A binder for this site on pyroglutamyl-peptidase I like, a protein from catfishes (Siluroidei), faces mixed chemistry. Arginines and lysines surround an exposed strand, and neighboring loops present backbone groups and aromatic rings. Polar groups that give up water on binding need new partners, while nonpolar surfaces need a close fit.

The target sequence: MDSCKPELIVVTGFGPFRQHLVNPSWEAVKGLKRMGLGDNIEIHIVEIPVCYSKAHQAIAELWHNLKPKVAIHVGIASGTKCIILEQTGKNSGYKDRDVCGICPADNCCIRGGAERLDSIIDMRSIAKHLKGLGLDVIYSRDAGRYLCDFVYYLSLNYGQRRAALIHVPACGSLASPERLVPQLQTIIQVMLCQLDTQRI

The starting design, an 81-residue minibinder: MLTAEELVDMNEDEIAEILKENGAKFVRDRVLLDDQEVIRLTIIKNDEEKIVANYKLDDDEDEVKKELAEEIEIALKEFEQ

A model of the two together, with the target as the first chain:
């Protein structure tokens, strides 16, 4: 175990959007920072604006400057009661305007990039394990072609697929920080364990 | 095993029936994902649940069907493992 210096983990949430003066994903990420991920883990948190150009810059900068072991992105999914682990980021099909009224150039993340990038984290395996621990977690291969999917693809691209995207409920009992933050901690700890088994 | 080429010309009801014949449930919901309203398609088999699409009604139907067929093929292969 090479644990003499802390491993750096980046966790991101999103800034305000339309009807959300305070984005629940960012509140959860702040709560996670306060709770921690265990010994020898340093957590750096970033609030990503709901703006394609600024999000692109933020993701490129965090990978260039910080080079974390993994980047964990947190977004919201209303109308579901379970936490969703996203396996795949998609490059094209970004037709929805951000808060600045803009779509990305060519409606894509990276011109000429692969259409799909998968995390090196096996989300199906994680979801099955977490269900065995009593967490209501599912996995997904389509993150929805908006800011979360955009950020995820960029992070997978710049971080050699060492990224994850977690969609969390925006309402209901799981959306409260008291219930959500401990579950995020558990999920991320299990992800880190899988990465350590793969010897990344 | 069902392939994307077999699935691409099916509508959602046809997909639901062929998945049912293969022991899987096909679920359609309307949800908010990142504050965007989407139609979510989910496959459930052996108590395992995976999302295979989130699309909007104004998306190009042929592109949605092609991508859905590809994602279903991938999901079925994963279920066999």
């Amino acid at each position: 175990m090479d644990s003499c210096k802390p491993e750096l983990i980046v966790v991101t949430g999103f800034g305000p959007f339309r009807q959300h003066l305070v984005n629940p994903s960012w509140e959860a990420v702040k709560g996670l920072k306060r709770m921690g991920l265990g010994d020898n883990i340093e957590i750096h948190i970033v609030e990503i604006p709901v703006c394609y150009s600024k999000a692109h810059q933020a993701i490129a900068e965090l990978w260039h400057n910080l080079k974390p072991k993994v980047a964990i992105h947190v977004g919201i999914a209303s109308g579901t009661k379970c936490i969703i682990l996203e396996q795949t980021g998609k490059n094209s099909g970004y037709k929805d305007r951000d808060v600045c009224g803009i779509c990305p150039a060519d409606n894509c993340c990276i011109r000429g990039g692969a259409e799909r990038l998968d995390s090196i984290i096996d989300m199906r395996s994680i979801a099955k394990h977490l269900k065995g621990l009593g967490l209501d977690v599912i996995y997904s291969r389509d993150a929805g072609r908006y800011l979360c999917d955009f950020v995820y693809y960029l992070s997978l691209n710049y971080g050699q697929r060492r990224a994850a995207l977690i969609h969390v409920p925006a309402c209901g009992s799981l959306a409260s920080p008291e219930r959500l933050v401990p579950q995020l901690q558990t999920i991320i700890q299990v992800m880190l364990c899988q990465l350590d088994t793969q010897r990344i | 095993m069902l392939t994307a080429e077999e699935l691409v010309d099916m509508n959602e009801d046809e997909i639901a029936e062929i998945l049912k014949e293969n022991g899987a449930k096909f679920v359609r919901d309307r949800v908010l994902l990142d504050d965007q309203e989407v139609i979510r398609l989910t496959i459930i088999k052996n108590d395992e649940e995976k999302i295979v699409a989130n699309y909007k009604l104004d998306d190009d139907e042929d592109e949605v069907k092609k991508e859905l067929a590809e994602e279903i093929e991938i999901a079925l292969k994963e279920f066999e493992q």

All structures and outcomes here are predictions from a structural model, plausible but not verified by measurement. Each variant was made from the best design so far, called the template, and replacements always refer to the binder.

## Variant 1: L32Q/F79L

L32, in strand 1, lay against target S78 and shared a backbone hydrogen bond with it, while F79, in helix 3, only grazed target R124. According to the prediction, L32Q/F79L bound far better than the starting design, and it became the template.

Q32 bonded to the backbone of target G79 instead, and binder E49 gained a backbone bond to target Y139, although binder L33 and D34 lost contacts. The binder may have settled differently, but neither replacement can be credited alone.

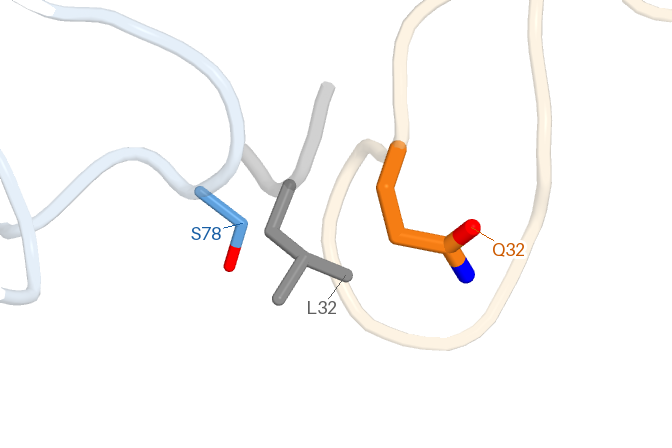
L32Q near target S78, with the old side chain gray, the new one orange and the target blue. The close-ups each come from a single predicted structure, whose polar contacts are dashed; the description keeps to bonds found in a majority of the models.

## Variant 2: Q32T/K50L/N54R/E71Q

Q32 bonded to target G79. In strand 3, K50 rested on target Y139 and R141, and N54 bonded to target D142. E71, in helix 3, formed salt bridges with target K90 and R141. The variant's affinity was estimated to be close to that of the template, which was retained.

T32 lost steady contact and Q71 lost the bridges, while L50 covered target Y139, S140 and R141, and R54 paired with target E86. Gains and losses may have cancelled.

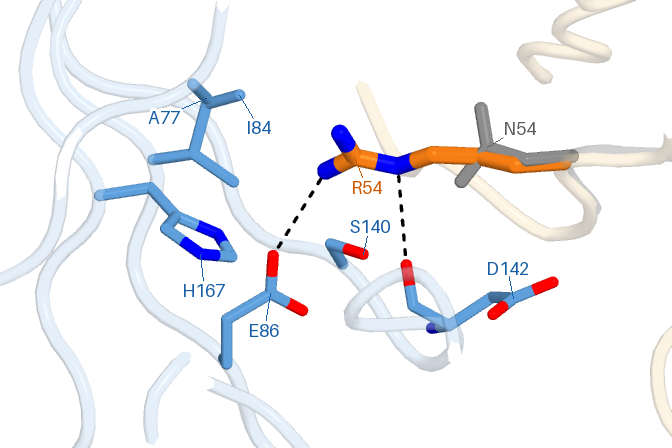
N54R among target E86, S140 and D142.

## Variant 3: Q32L/D34E

Q32 held the backbone of target G79, and loop residue D34 leaned on target Y146. Computationally, the binder carrying Q32L/D34E bound comparably to the template and was not kept. Both new residues made backbone hydrogen bonds with target S78, apparently an even trade.

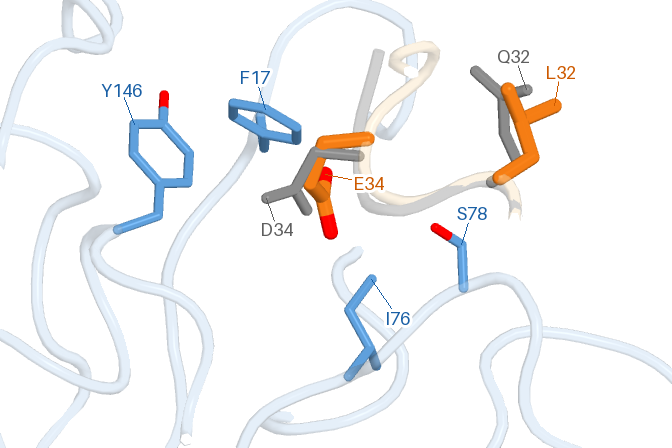
Q32L/D34E beside target F17, I76, S78 and Y146.

## Variant 4: R40W/E71V

R40, in strand 2, brushed target G79 and I84, and E71 paired with target K90 and R141. The predicted affinity of R40W/E71V decreased sharply, and the template stood.

The variant could not be placed reliably on the target. Tryptophan's bulk or the missing carboxylate could be responsible, but there were no dependable contacts to judge by.

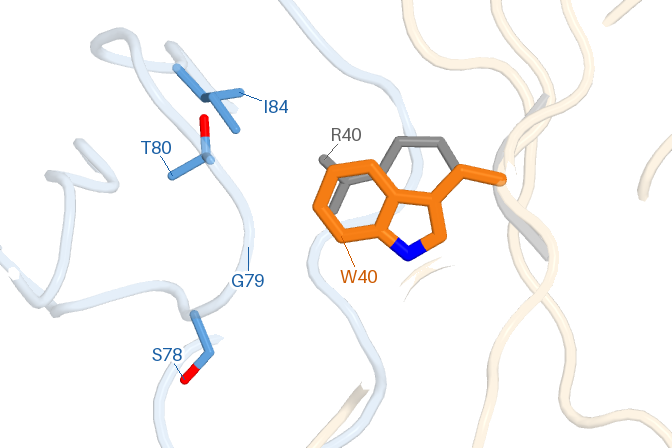
R40W, laid onto the template's pose, near target S78, G79, T80 and I84.

## Variant 5: Q32L/N54R/E67W/E78W

Q32 and N54 bonded to target G79 and D142, respectively. In helix 3, E67 paired with target R145 near the like-charged E115, and E78 touched target R124 and bonded to Y139. According to the prediction, this variant bound far worse than the template, and it was dropped.

Again no trustworthy arrangement emerged. Exchanging acids for bulky rings beside target arginines is a plausible cause, though it was not isolated.

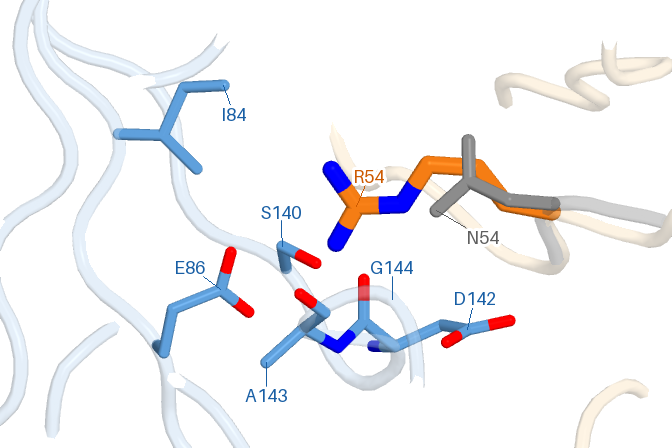
N54R, superimposed on the template's pose, near target E86, S140 and D142.

## Variant 6: I74L

I74, in helix 3, lay against target R141. The I74L variant's affinity was estimated to be lower than the template's, so isoleucine stayed.

Leucine still touched target R141, but binder N54 no longer packed against target D142. Since these side chains are isomers, shape probably mattered: moving the branch point may have shifted the fit nearby.

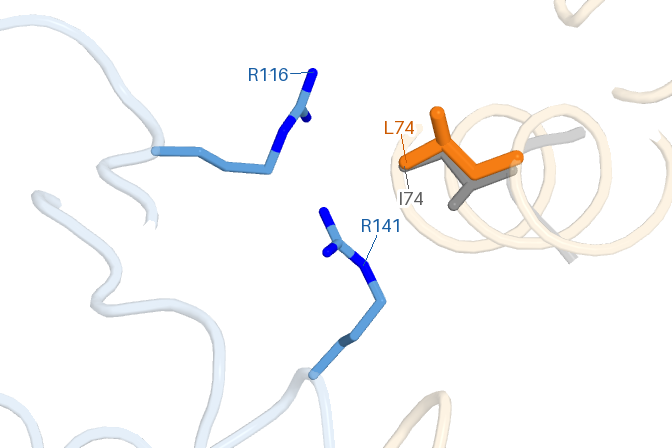
I74L beside target R116 and R141.

## Variant 7: E48D/E49D

In strand 3, E48 formed a salt bridge with target R124, while E49 touched target I138 and bonded to the Y139 backbone. Computationally, E48D/E49D bound unfavorably compared with the template and was set aside.

The shorter aspartates preserved all these interactions, and binder D47 added a backbone bond with target K131. The contacts do not explain the decline.

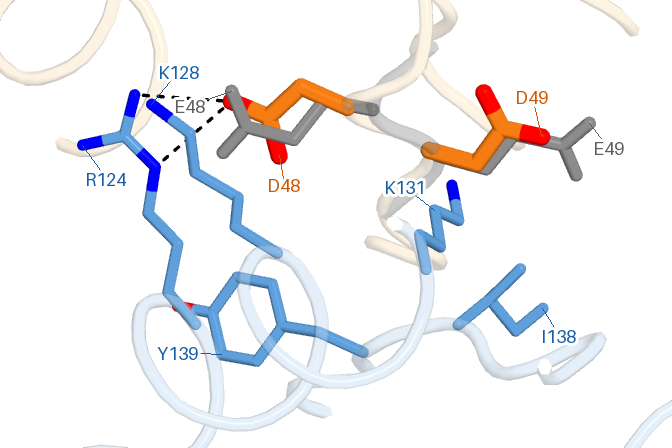
E48D/E49D with target R124, K131, I138 and Y139.

## Variant 8: K50I

K50 lay across target Y139 and R141, bringing its positive charge close to the arginine's. The predicted affinity of K50I increased, and it became the template.

Isoleucine kept that packing, and relief of charge repulsion is the likely benefit. Elsewhere, binder E49 lost its backbone bond to target Y139 but paired with target K131, and binder E67 paired with target K90.

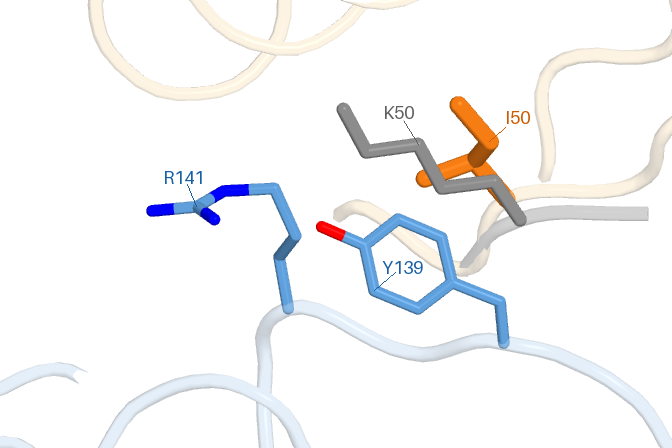
K50I against target Y139 and R141.

## Variant 9: E63D

E63, in helix 3, formed a salt bridge with target K95. According to the prediction, E63D bound about as well as the template, which was unchanged. The bridge survived, probably because a flexible lysine can follow a shorter acid.

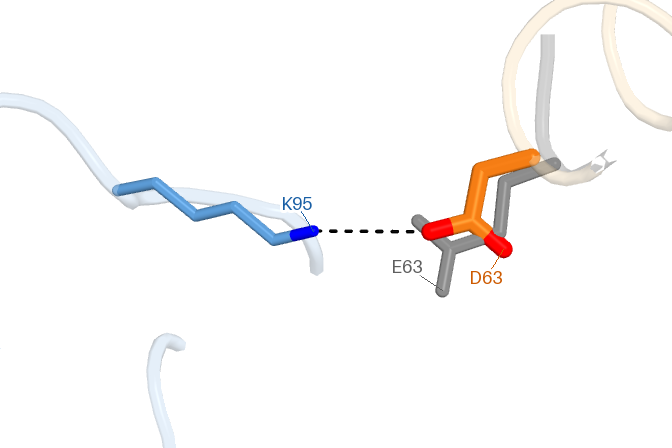
E63D next to target K95.

## Variant 10: Q32L/D35T/I50V/E71Y

Q32 touched target S78, and loop residue D35 skimmed target F17 through H20. I50 covered target Y139 and R141, and E71 bridged to target K90, R116 and R141. The variant's affinity was estimated to be lower than the template's, and it was discarded.

L32 bonded with target S78, and T35 reached target D96 and Y146. However, V50 lost target R141, and Y71 offered only packing in place of salt bridges. Either loss may have outweighed the gains.

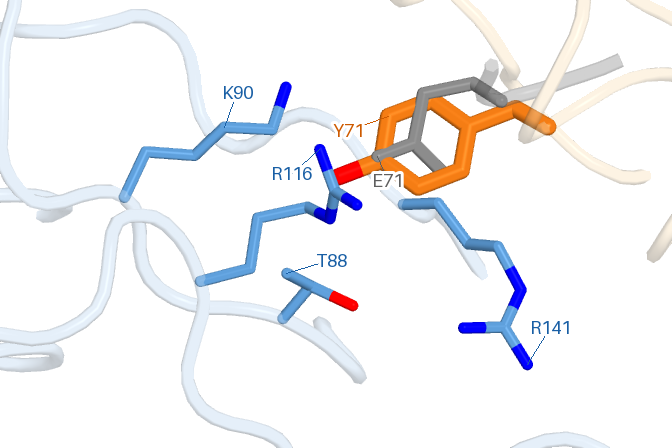
E71Y among target T88, K90, R116 and R141.

## Variant 11: L33Y/E48D/N54D/E71A

L33, in strand 1, touched target A77, and E48 met target R124 and K128. N54 bonded to target D142, and E71 engaged the target's basic cluster of K90, R116 and R141. Computationally, this binder compared very unfavorably with the template and was not carried forward.

Y33 moved to target G79 and D48 gained a bridge to target K128, but D54 lost its bond to the target D142 backbone and A71 made no lasting contact. Leaving the basic cluster without E71 and placing an acid beside target D142 may both have hurt.

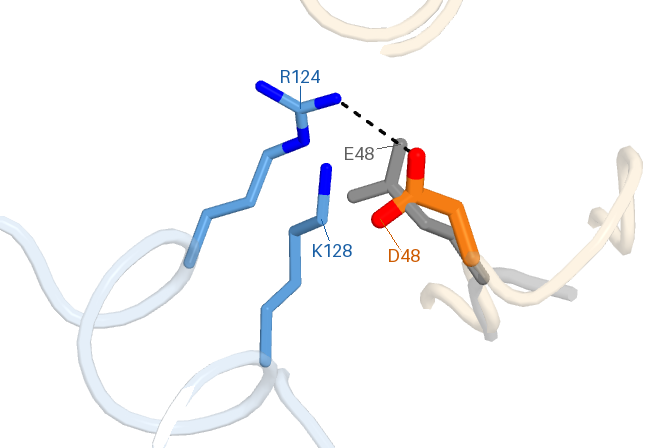
E48D beside target R124 and K128.

## Variant 12: E48F/K56M/E71D/I74L

E48 paired with target R124, loop residue K56 with target D96, and E71 with the basic cluster, while I74 touched target R116 and R141. The variant's predicted affinity decreased, so the template remained.

F48 spread over target R124, A127, K128 and Y139 but could form no salt bridge, and M56 lost steady contact. D71 no longer bridged to target R141, and L74 left target R116. The lost charge pairs probably contributed, as may I74L, which had been unfavorable alone.

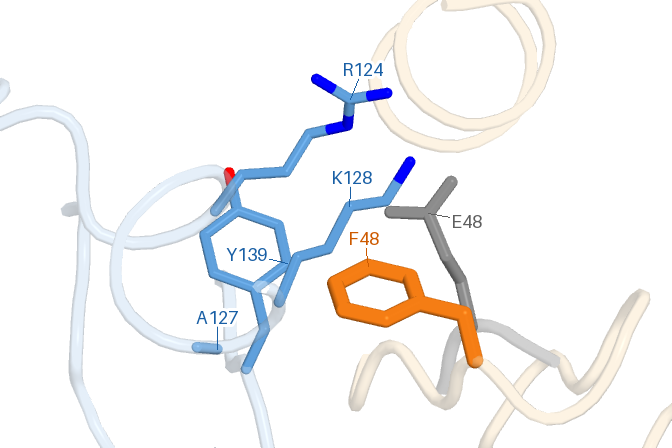
E48F against target R124, A127, K128 and Y139.

## Variant 13: Q32L/D34E/Q36F/E67N

Q32 touched target S78, D34 touched target Y146, and Q36, in strand 2, scarcely reached target R18 and D96. E67 bridged to target K90 and R145 but sat near the acidic target D142. According to the prediction, this variant bound better than the template and took its place.

L32 bonded to the backbone of target G79, and E34 to those of target I76 and C148. F36 lay against target D96 and Y146, and N67 hydrogen-bonded to target K90 and D142. Q32L/D34E had made little difference on an earlier template, so the new ring or the relieved repulsion may have helped, but neither was tested alone.

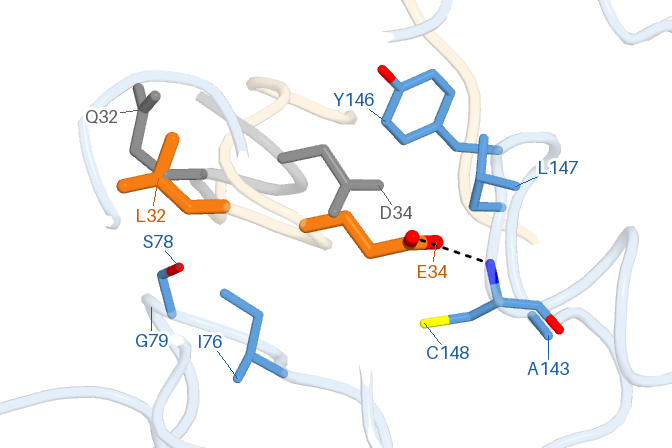
Q32L/D34E with target I76, S78, G79, Y146 and C148.

## Variant 14: D35S

D35 now nestled against target F17, R18 and H20, with hydrogen bonds to target R18, H20 and S78. The D35S variant's affinity was estimated to be close to the template's, and aspartate stayed. Serine kept only the contact with target F17, suggesting that those bonds offered little advantage over bonds to water.

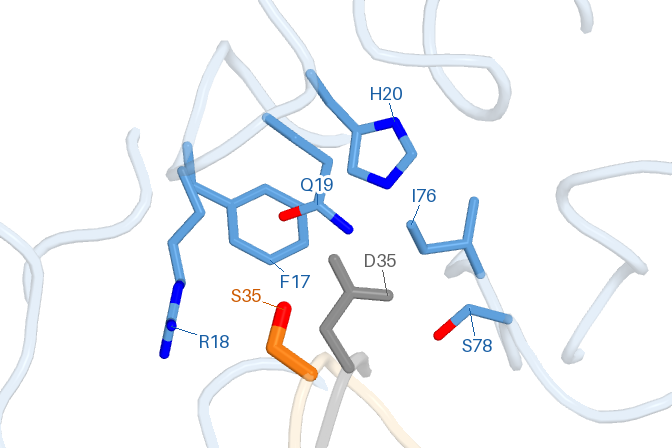
D35S near target F17, R18, H20 and S78.

## Variant 15: D35G/N54Q

D35 held the same loop contacts, and N54 bonded to target D142. Computationally, D35G/N54Q bound comparably to the template and was not adopted.

Glycine hardly reached target R18 and S78, again suggesting that this side chain was dispensable. Q54 preserved the bonds to target D142, as might be expected of another amide.

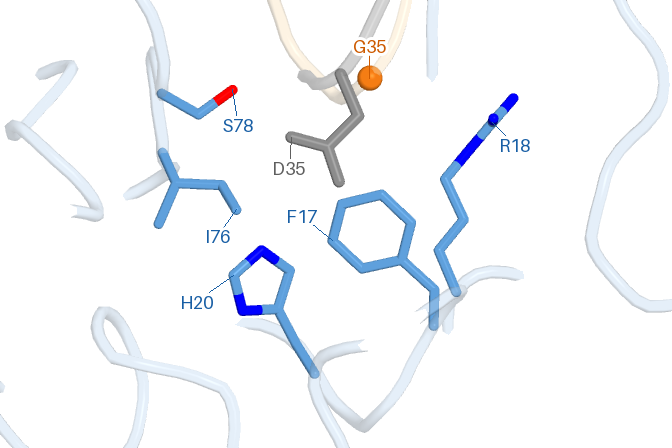
D35G beside target F17, R18, H20 and S78.

## Variant 16: L33V/E63Y

L33 rested on target A77 and H167, and E63 paired with target K95. The predicted affinity of L33V/E63Y was maintained, leaving the template in place.

V33 merely grazed target A143, while Y63 hydrogen-bonded to target E115, R145 and the S92 backbone. These bonds may have offset the lost packing and salt bridge.

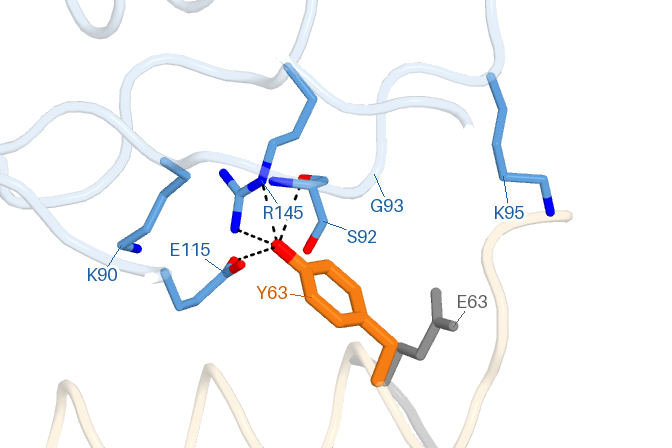
E63Y among target S92, K95, E115 and R145.

## Variant 17: E71D

E71 bridged to target K90, R116 and R141. According to the prediction, E71D bound much like the template, so glutamate was retained.

Aspartate kept those bridges, although it lay near target D142 and binder N67 lost its hydrogen bonds. On this template, charge seemed to matter more than length.

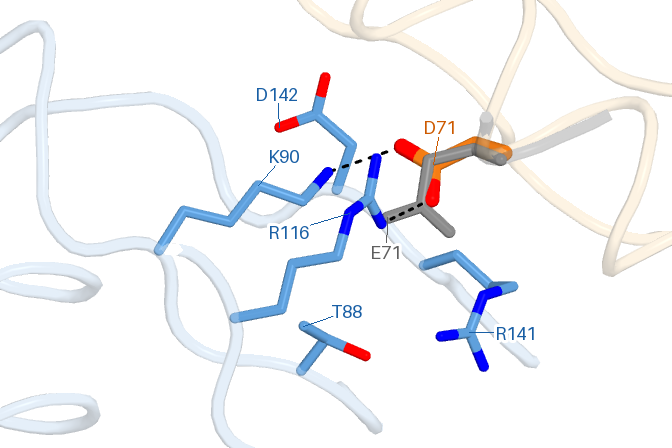
E71D with target K90, R116, R141 and D142.

## Variant 18: L32H/D35Q

L32 touched target S78 and bonded to the G79 backbone, while D35 engaged target F17, R18, H20 and S78. The affinity of L32H/D35Q was estimated to be close to that of the template, which was kept.

H32 retained the backbone bond, which requires no particular side chain. Q35 touched target F17 and bonded to target Y146, apparently an equivalent arrangement.

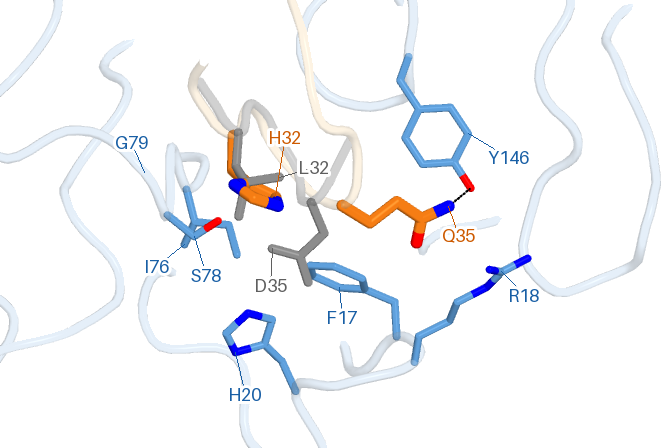
L32H/D35Q near target F17, S78, G79 and Y146.

## What the target asks of a binder

The best design was variant 13, predicted to bind far better than the start. It carried D34E/Q36F/K50I/E67N/F79L, with position 32 back at leucine.

Its sequence: MLTAEELVDMNEDEIAEILKENGAKFVRDRVLLEDFEVIRLTIIKNDEEIIVANYKLDDDEDEVKKNLAEEIEIALKELEQ

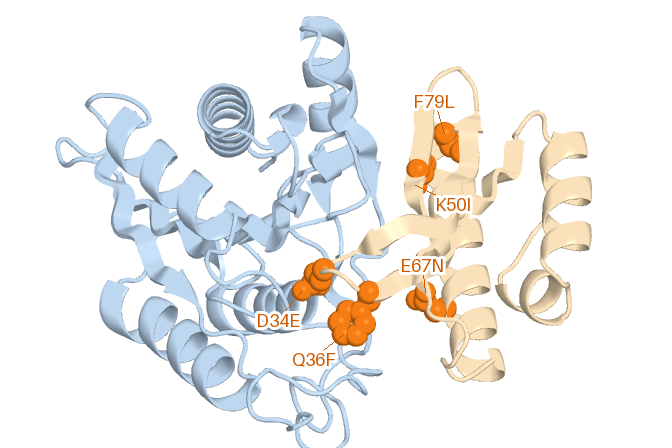
The final complex, with the target pale blue, the binder pale orange and side chains that differ from the start as orange spheres.

The predictions favored an interface built around binder strand 3. I51, which was never varied, paired with the backbone of target Y139 and R141, and N54 bonded to target D142. Position 50 preferred nonpolar isoleucine to lysine beside target R141, and position 74 preferred isoleucine to leucine.

Around this center, the favored design matched charges: an acid at 71 for target K90, R116 and R141, glutamates at 48, 49 and 78 for target R124, K131 and R141, and lysine at 56 for target D96. Support for these came mostly from combined replacements. Likewise, binder L32, E34 and F36 along the target loops and neutral N67 near target D142 were favored only as a group. Positions 35 and 63 were tolerant.

The predictions argued against a positive charge at 50, leucine at 74, and shortening 48 and 49 together. The largest predicted losses came in variants that, among other changes, replaced helix 3 acids at 71, or at 67 and 78, with nonpolar side chains.